# Designing a nanobody against a Lachnospiraceae 4'-phosphopantetheinyl transferase domain-containing protein

Target sequence: MHQISIYSFRMDGKKTKGAVLQQAVESYCRKNGCGNPEDSAWEVRKTDKGKPFFVNQPGRYLSVTDSGRTRMIALGDCPVGIDLQLPETRGGKNRTREEQCLVLAGRWFHPEESCWIAGAADFQTENGRCARKSLQQINSGTDIFSDVTGRFFQVWTGKEAYVKYTGSGIDRDFSRISVMDPAFPAVLSWFAVRAEDREGREKNALLCVCTGETAEIHMQRTWKT

Starting nanobody, numbered sequentially along the chain: QVQLVESGGGVVQTGDSLMLSCTVSGHTSSIEALGWFRQTPRKQREFVAAIIVSDDSTIYGNSVKGRFTVSRDNAKNMVYLRMNSLKPEDTAVYFCAVLLVYRRGGENVFIILYWGQGTQVTVSS

Predicted complex (target, then binder):
């Protein structure tokens, strides 16, 4: 079974993003016996679409995500995408926080996802049909994701993690594929984690990890910088 | 919570007109759209008509366009469906609904947040 290690860093301005990446590689190599972490083969570059990769470490993969003052780095032996979000959405002038999530879901997500986020059993098109479909259940196991806002961020992080996993860049048509589809072409795993917001306050956050097959996900120590 | 109570159903003849009403109560300040759906035995619920609260723009299903009119009275929290030139094919249980409405690929997508209990309309030949 493939293995993914998740490293978390609090970014307080004392270390660069490159320095925390090097620290994650050092810890990964020590744990997995992968030779010298200062070897230039661990140099990271980005594809044309911005996906990070190791210059010369075949069979080793990474993904990075930031939210607030928290940076997370995934390292492993299979292709991976990760996304971290603090589940905070401002209401608009005439909308609550939850209503704003529903508006964004309706604009950007598959209708089945929007229906699930709203708690509604039904959706249909103007010309249409009011049809039930078989849906893959999103199972986070956390209580911070039980409301409209939490369900919205489960779908959002799933889509973002998938885009990072494929490396295709931002897919502007998030509405074509549903993370709830039984035929979804990847494995999504959700975790409640602790993350610092922009003001340095520690809060519950949602992390999604996307892999091609089921993998063991190892949450490593949070590194103070 | 929103509650929806339909009224005005009944038995009518082909070619007749009928008006359905729906009383909307509860937490109504966040409602973006209201609409009507119908269901016949052995079929899925079919979209009939919707009205957008912000600007009173209307959307009609193809089978009722030109015959049915949706309207509302904001002061009374009511939504109406006027059905003209009724056909036996219009026989159904009609449901009032609170909706979210989004435009995708040149067509509207409806997410139904709340259903009413339904009212029967029967059109005799």
């Amino acid at each position: 079974m493939h293995q993914i290690s998740i490293y978390s860093f609090r970014m307080d301005g004392k270390k660069t993003k490159g320095a925390v990446l090097q620290q994650a590689v050092e810890s990964y190599c020590r744990k997995n016996g992968c030779g010298n972490p200062e070897d230039s083969a661990w140099e990271v570059r980005k594809t044309d679409k911005g996906k990070p990769f190791f210059v010369n470490q075949p069979g080793r993969y990474l993904s990075v995500t930031d939210s607030g003052r928290t940076r997370m780095i995934a390292l492993g032996d299979c292709p991976v995408g990760i996304d971290l979000q603090l589940p905070e959405t401002r209401g608009g002038k005439n909308r609550t926080r939850e209503e704003q999530c529903l508006v964004l879901a309706g604009r950007w997500f598959h209708p089945e996802e929007s229906c699930w986020i709203a708690g509604a059993a039904d959706f249909q098109t103007e010309n249409g049909r009011c049809a039930r479909k078989s849906l893959q259940q999103i199972n986070s196991g956390t209580d911070i994701f039980s409301d409209v806002t939490g369900r919205f961020f489960q779908v959002w992080t799933g889509k973002e993690a998938y885009v990072k996993y494929t490396g295709s860049g931002i897919d502007r048509d998030f509405s074509r594929i549903s993370v709830m589809d039984p035929a979804f072409p990847a494995v999504l795993s959700w975790f409640a984690v602790r993350a610092e917001d922009r003001e340095g306050r520690e809060k519950n956050a949602l992390l999604c990890v996307c892999t091609g097959e089921t993998a063991e996900i190892h949450m490593q120590r949070t590194w103070k910088t | 919570q929103v509650q929806l109570v339909e009224s005005g159903g009944g038995v009518v003849q082909t070619g007749d007109s009928l008006m359905l009403s729906c009383t909307v109560s509860g937490h109504t300040s966040s409602i973006e759209a209201l609409g009507w759906f119908r269901q016949t035995p052995r079929k899925q619920r079919e979209f009939v008509a919707a009205i957008i609260v912000s600007d009173d723009s209307t959307i009609y299903g193809n089978s009722v366009k030109g015959r049915f009119t949706v309207s509302r009275d904001n002061a009374k929290n009511m939504v109406y469906l006027r059905m003209n030139s009724l056909k036996p094919e219009d026989t159904a249980v009609y449901f009032c609904a609170v909706l979210l409405v989004y435009r995708r690929g040149g067509e509207n997508v409806f997410i139904i947040l709340y259903w009413g209990q339904g009212t029967q309309v029967t059109v005799s030949s």

All structures and outcomes here are computed rather than measured, so read every effect on binding as a prediction.

## 1. N108D and I112P

Problem: Would N108D and I112P, both in the binder's CDR3 loop, make the binder better?

Solution: Probably not; the variant looks worse and is dropped. Originally, binder N108 hydrogen-bonds to target E126, and binder I112 pairs its backbone with target D122. The variant cannot be placed reliably on the target. Aspartate may repel E126, and proline, lacking an amide hydrogen, may disrupt the backbone pairing.

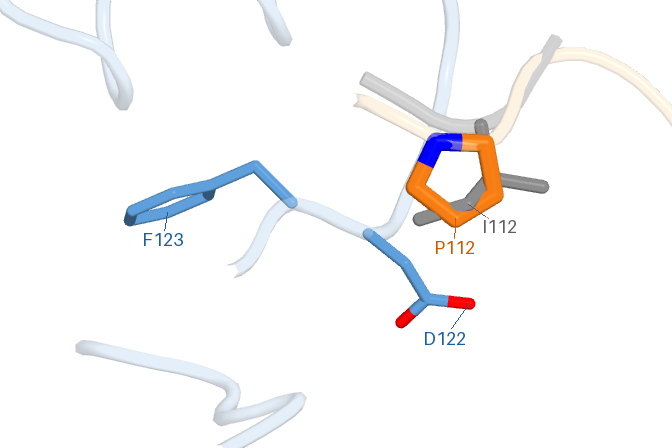
I112P overlaid on the earlier design's pose near target D122 and F123, with the old side chain gray, the new one orange and target residues blue. In every panel, a dashed line is a polar contact in that particular model; some don't hold up in repeat predictions, and the text doesn't count them.

## 2. R104G and F110V

Problem: Tighter or looser binding after R104G and F110V in CDR3?

Solution: Looser, by prediction. Binder R104 hydrogen-bonds to the backbone of target G106 and F109, while binder F110 lies along target Q124, T125 and E126. With both shortened, no dependable binding position emerges, perhaps because too little side chain remains to cover these surfaces.

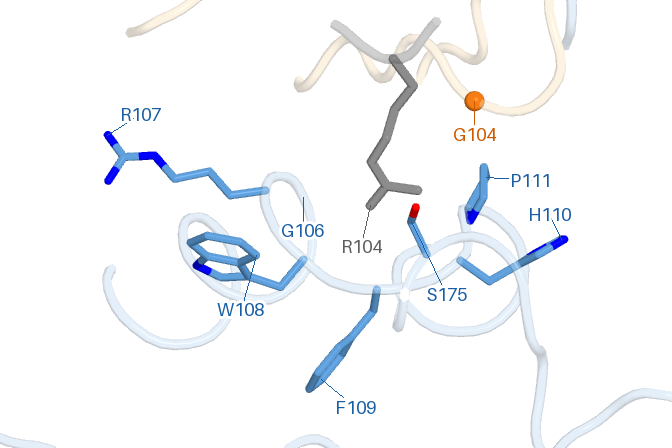
R104G beside target G106, F109, H110, P111 and S175.

## 3. F110L and I112M

Problem: Do F110L and I112M in CDR3 improve or worsen binding?

Solution: They are predicted to worsen it. Binder F110 and I112 pair their backbones with target Q124 and D122, and the variant's placement is uncertain. Both replacements remain hydrophobic, which suggests that shape matters at one or both positions.

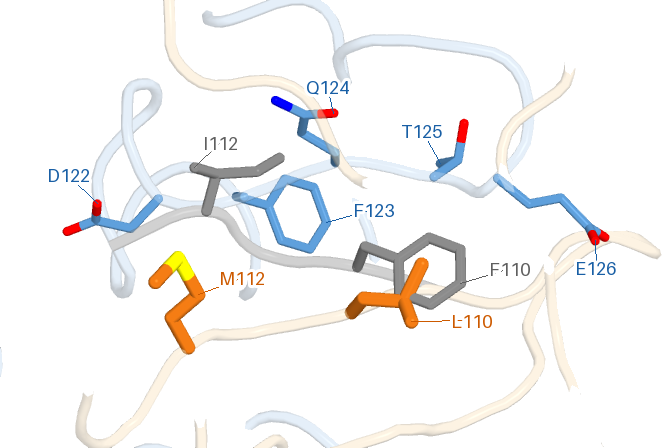
F110L and I112M along target D122 through E126.

## 4. E32Y

Problem: If E32Y went into the binder's CDR1, would the complex be more or less stable?

Solution: Much more stable, as modelled, and this variant becomes the best design so far. Binder E32 only grazes target R95, and Y32 makes no lasting contact, so its own contacts do not explain the gain. Nearby, binder S29 gains a hydrogen bond to target E99, and binder I31 settles against target E99 and L102, though binder Y102 loses contact with target V103. The substitution may act indirectly, by repositioning CDR1.

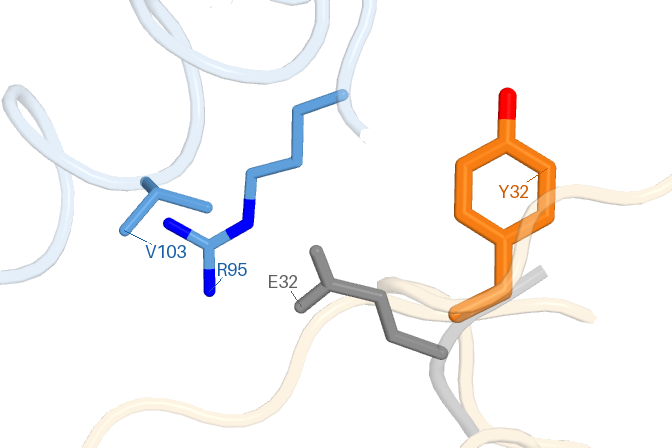
E32Y with target R95 and V103.

## 5. Y102R

Problem: Can Y102R in CDR3 be regarded as beneficial for engaging the target?

Solution: No, it is predicted to be detrimental. Like tyrosine, arginine hydrogen-bonds to the backbone of target L102 and rests against target G106. However, binder R104 loses its bond to the backbone of target F109. A second positive charge may unsettle that nearby arginine.

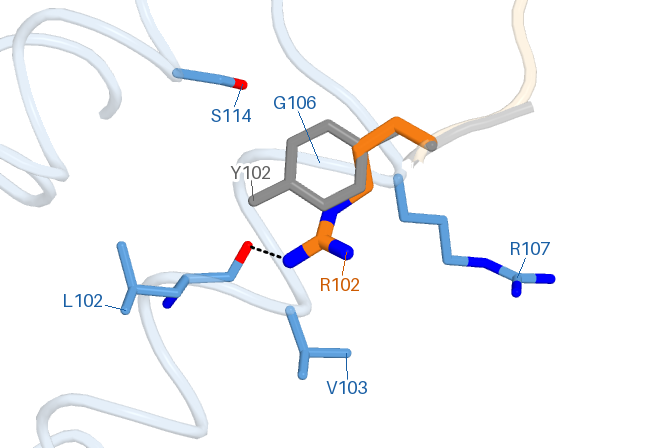
Y102R near target L102, V103, G106 and S114.

## 6. I111F

Problem: Would I111F in CDR3 make the binder better?

Solution: Probably not; it looks worse. Binder I111 nestles against target C115 and F123. Phenylalanine keeps those contacts and adds target S114, so lost contact is not the explanation. The rigid ring may fit less comfortably than the smaller, branched isoleucine.

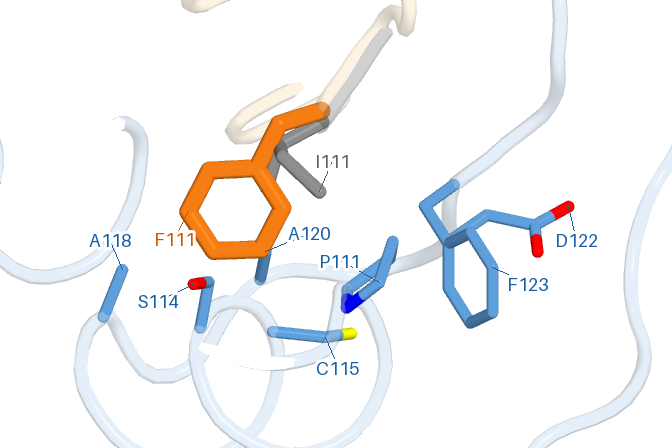
I111F among target S114, C115, A118 and F123.

## 7. I112W

Problem: Tighter or looser binding after I112W in CDR3?

Solution: Far looser, by prediction. In the best design so far, binder I112 makes backbone hydrogen bonds with target A121 and D122 and leans on D122 and F123. The variant finds no convincing position, plausibly because tryptophan's bulk keeps the backbones apart.

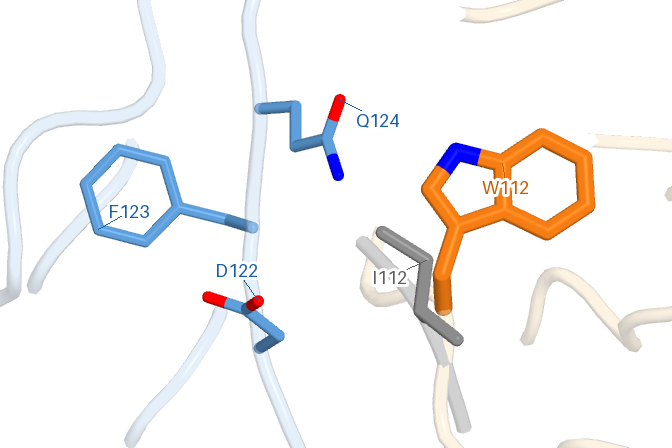
I112W overlaid on the earlier design's pose, with target D122, F123 and Q124.

## 8. I31Y and E107H

Problem: Do I31Y in CDR1 and E107H in CDR3 improve or worsen binding?

Solution: They worsen predicted binding. Binder I31 touches target E99, L102 and V103, whereas tyrosine keeps only E99. Binder E107 contacts target T125, hydrogen-bonds to N127 and forms a salt bridge with R129, whereas histidine merely brushes target E126. Either loss could be responsible.

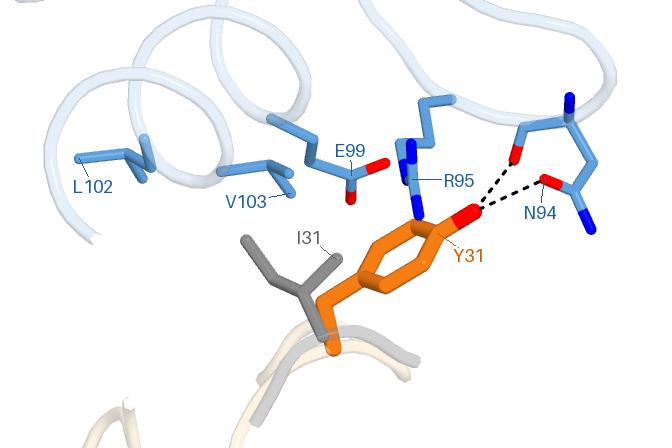
I31Y near target E99, L102 and V103.

## 9. I31K and V109N

Problem: With I31K in CDR1 and V109N in CDR3, would the complex be more or less stable?

Solution: Much less stable, as modelled. Binder K31 keeps target E99 but gives up L102 and V103, and binder position 109 trades target P111 for F123. Elsewhere, binder L113 loses target A120, while binder I111 and W115 pick up target S114 and D122, respectively. Making two hydrophobic residues polar probably costs more than those additions repay, though each substitution's share is unknown.

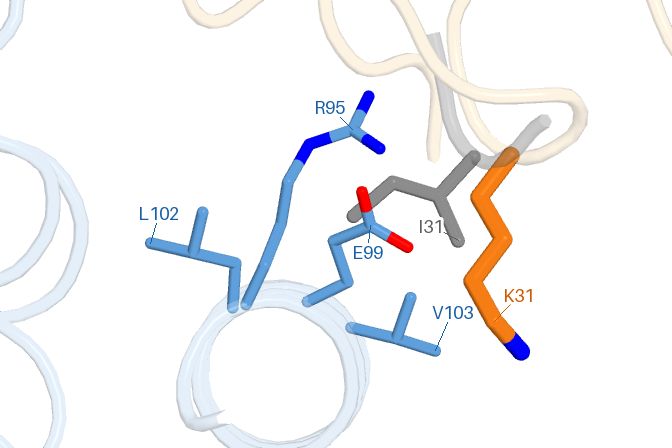
I31K near target R95, E99, L102 and V103.

## 10. S29G and L100T

Problem: Can S29G in CDR1 and L100T in CDR3 be regarded as beneficial?

Solution: No, they are predicted to be highly detrimental, and the binding arrangement becomes uncertain. Glycine lacks the hydroxyl with which binder S29 can bond to target E99. Binder L100 only skims target L102 and A118, but it might also support its own loop. The two effects cannot be separated.

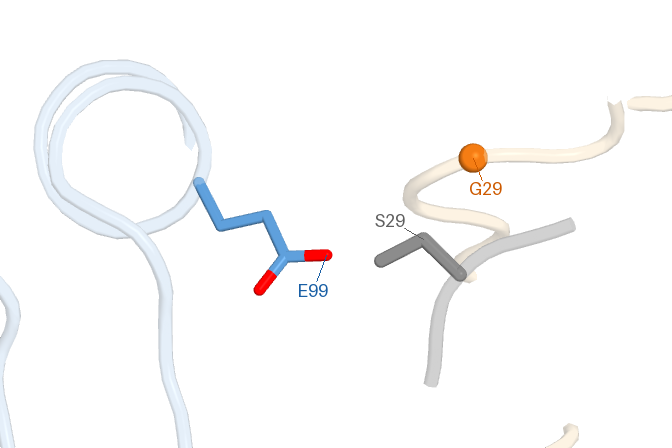
S29G overlaid on the earlier design's pose beside target E99.

## 11. I111W and I112Y

Problem: Would I111W and I112Y in CDR3 make the binder better?

Solution: Probably not; it looks far worse. Both binder isoleucines contact target F123, with I111 also against target C115 and I112 paired to the target backbone. The variant has no trustworthy placement. Adjacent large aromatics likely crowd this closely fitted stretch.

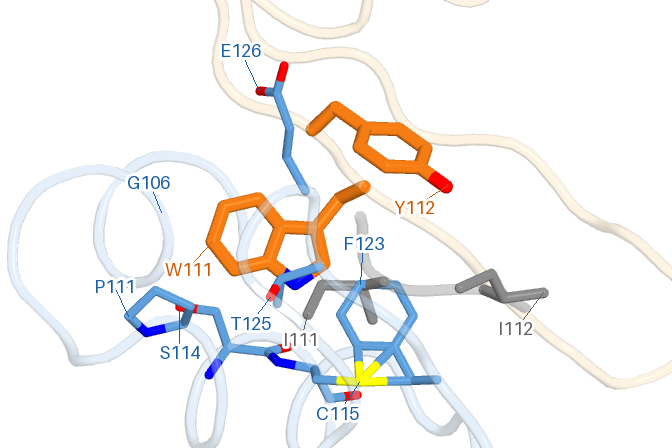
I111W and I112Y near target P111, S114, C115 and F123.

## 12. S29Y and Y102L

Problem: Tighter or looser binding after S29Y in CDR1 and Y102L in CDR3?

Solution: Far looser binding is expected. Beforehand, binder S29 hydrogen-bonds to target E99, and binder Y102 to the backbone of target L102. The new contacts cannot be assigned reliably. Tyrosine may be too long for position 29, and leucine at 102 offers no side-chain hydrogen bond donor.

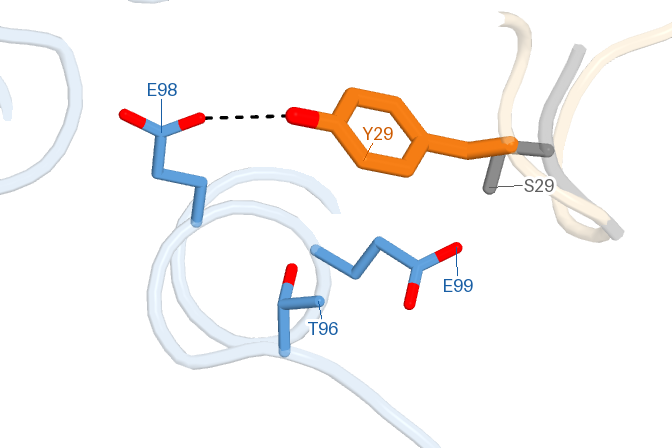
S29Y beside target T96, E98 and E99.

## 13. S29T

Problem: Does S29T in CDR1 improve or worsen binding?

Solution: Neither; the prediction looks neutral, so serine stays. Threonine preserves the hydrogen bond to target E99 and adds close contact with it, while the backbone of binder framework residue R45 gains a bond to target Q124. Either small hydroxyl residue seems sufficient.

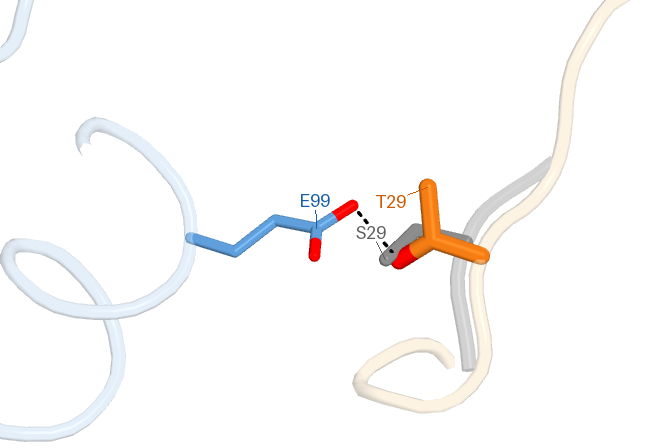
S29T beside target E99.

## 14. I111E

Problem: If I111E went into CDR3, would the complex be more or less stable?

Solution: Much less stable, by prediction. Binder I111 sits against the nonpolar target residues C115 and F123, and with glutamate no clear binding arrangement remains. Burying a charge there is probably costly.

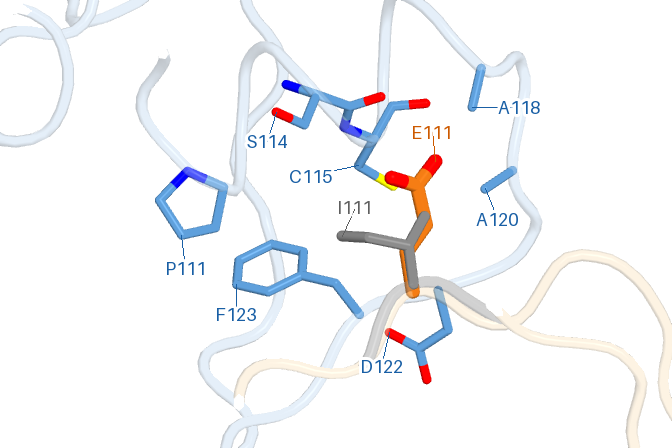
I111E overlaid on the earlier design's pose among target S114, C115, D122 and F123.

## 15. R104W and N108R

Problem: Can R104W and N108R in CDR3 be regarded as beneficial for engaging the target?

Solution: Yes, they are predicted to be highly beneficial, and both are kept. Binder R104 bonds to the backbone of target G106 and F109; tryptophan instead lies against target H110, P111 and C130 and hydrogen-bonds to the S175 backbone. Binder R108 retains the backbone bonds with target E126 and replaces asparagine's side-chain hydrogen bond with a salt bridge. Binder R45 also gains a backbone bond to target Q124, and binder Y102 reaches target S114. Aromatic packing and charge pairing may both help, but neither substitution is tested alone.

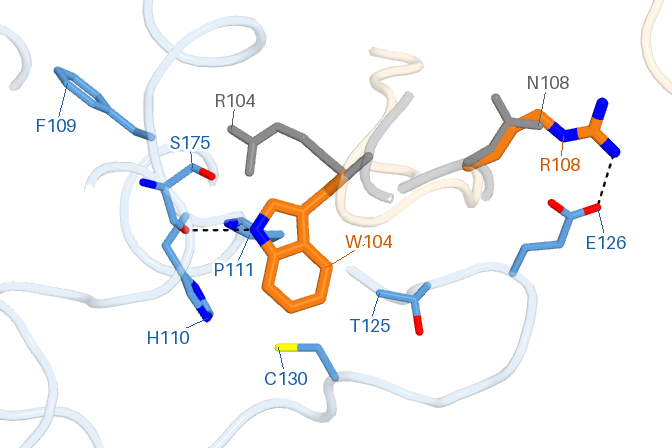
R104W and N108R with target H110, P111, E126, C130 and S175.

## What this target wants from a binder

The best design overall carries E32Y, R104W and N108R, and is predicted to bind far better than the starting nanobody.

Final sequence: QVQLVESGGGVVQTGDSLMLSCTVSGHTSSIYALGWFRQTPRKQREFVAAIIVSDDSTIYGNSVKGRFTVSRDNAKNMVYLRMNSLKPEDTAVYFCAVLLVYRWGGERVFIILYWGQGTQVTVSS

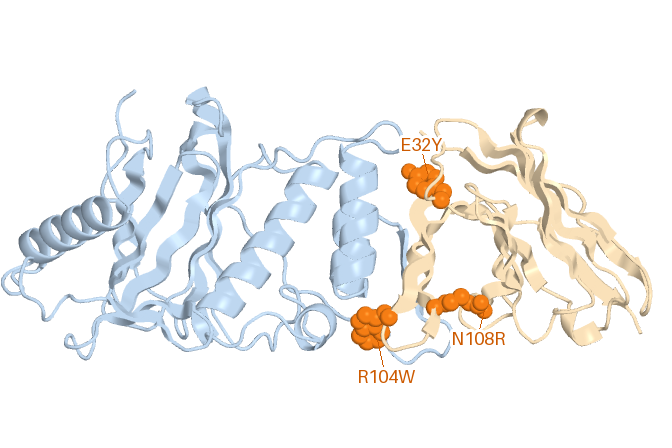
The whole final complex, with the target pale blue, the binder pale orange and the E32Y, R104W and N108R side chains as orange spheres.

The predictions favor a CDR3 whose positions 108, 110 and 112 pair their backbones with the target stretch from A121 to E126. They favor keeping binder F110 and the compact, hydrophobic I111 and I112. A ring or a negative charge at 111 and tryptophan at 112 each fare worse on their own.

Around this core, the predictions favor binder W104 against target H110, P111 and C130, together with binder R108 facing target E126. Binder Y102 is preferred to arginine. Binder E107 near target R129, V109 against target P111 and L100 beside target L102 also seem worth keeping, although they, like F110, are changed only in paired substitutions.

In CDR1, the predictions favor a small hydroxyl residue at 29 for target E99, isoleucine at 31 for target L102 and V103, and tyrosine over glutamate at 32, apparently for indirect reasons. Variants that make the binder's hydrophobic contact residues polar, or that add bulk or proline to the paired stretch at 111 and 112, are predicted to bind less well.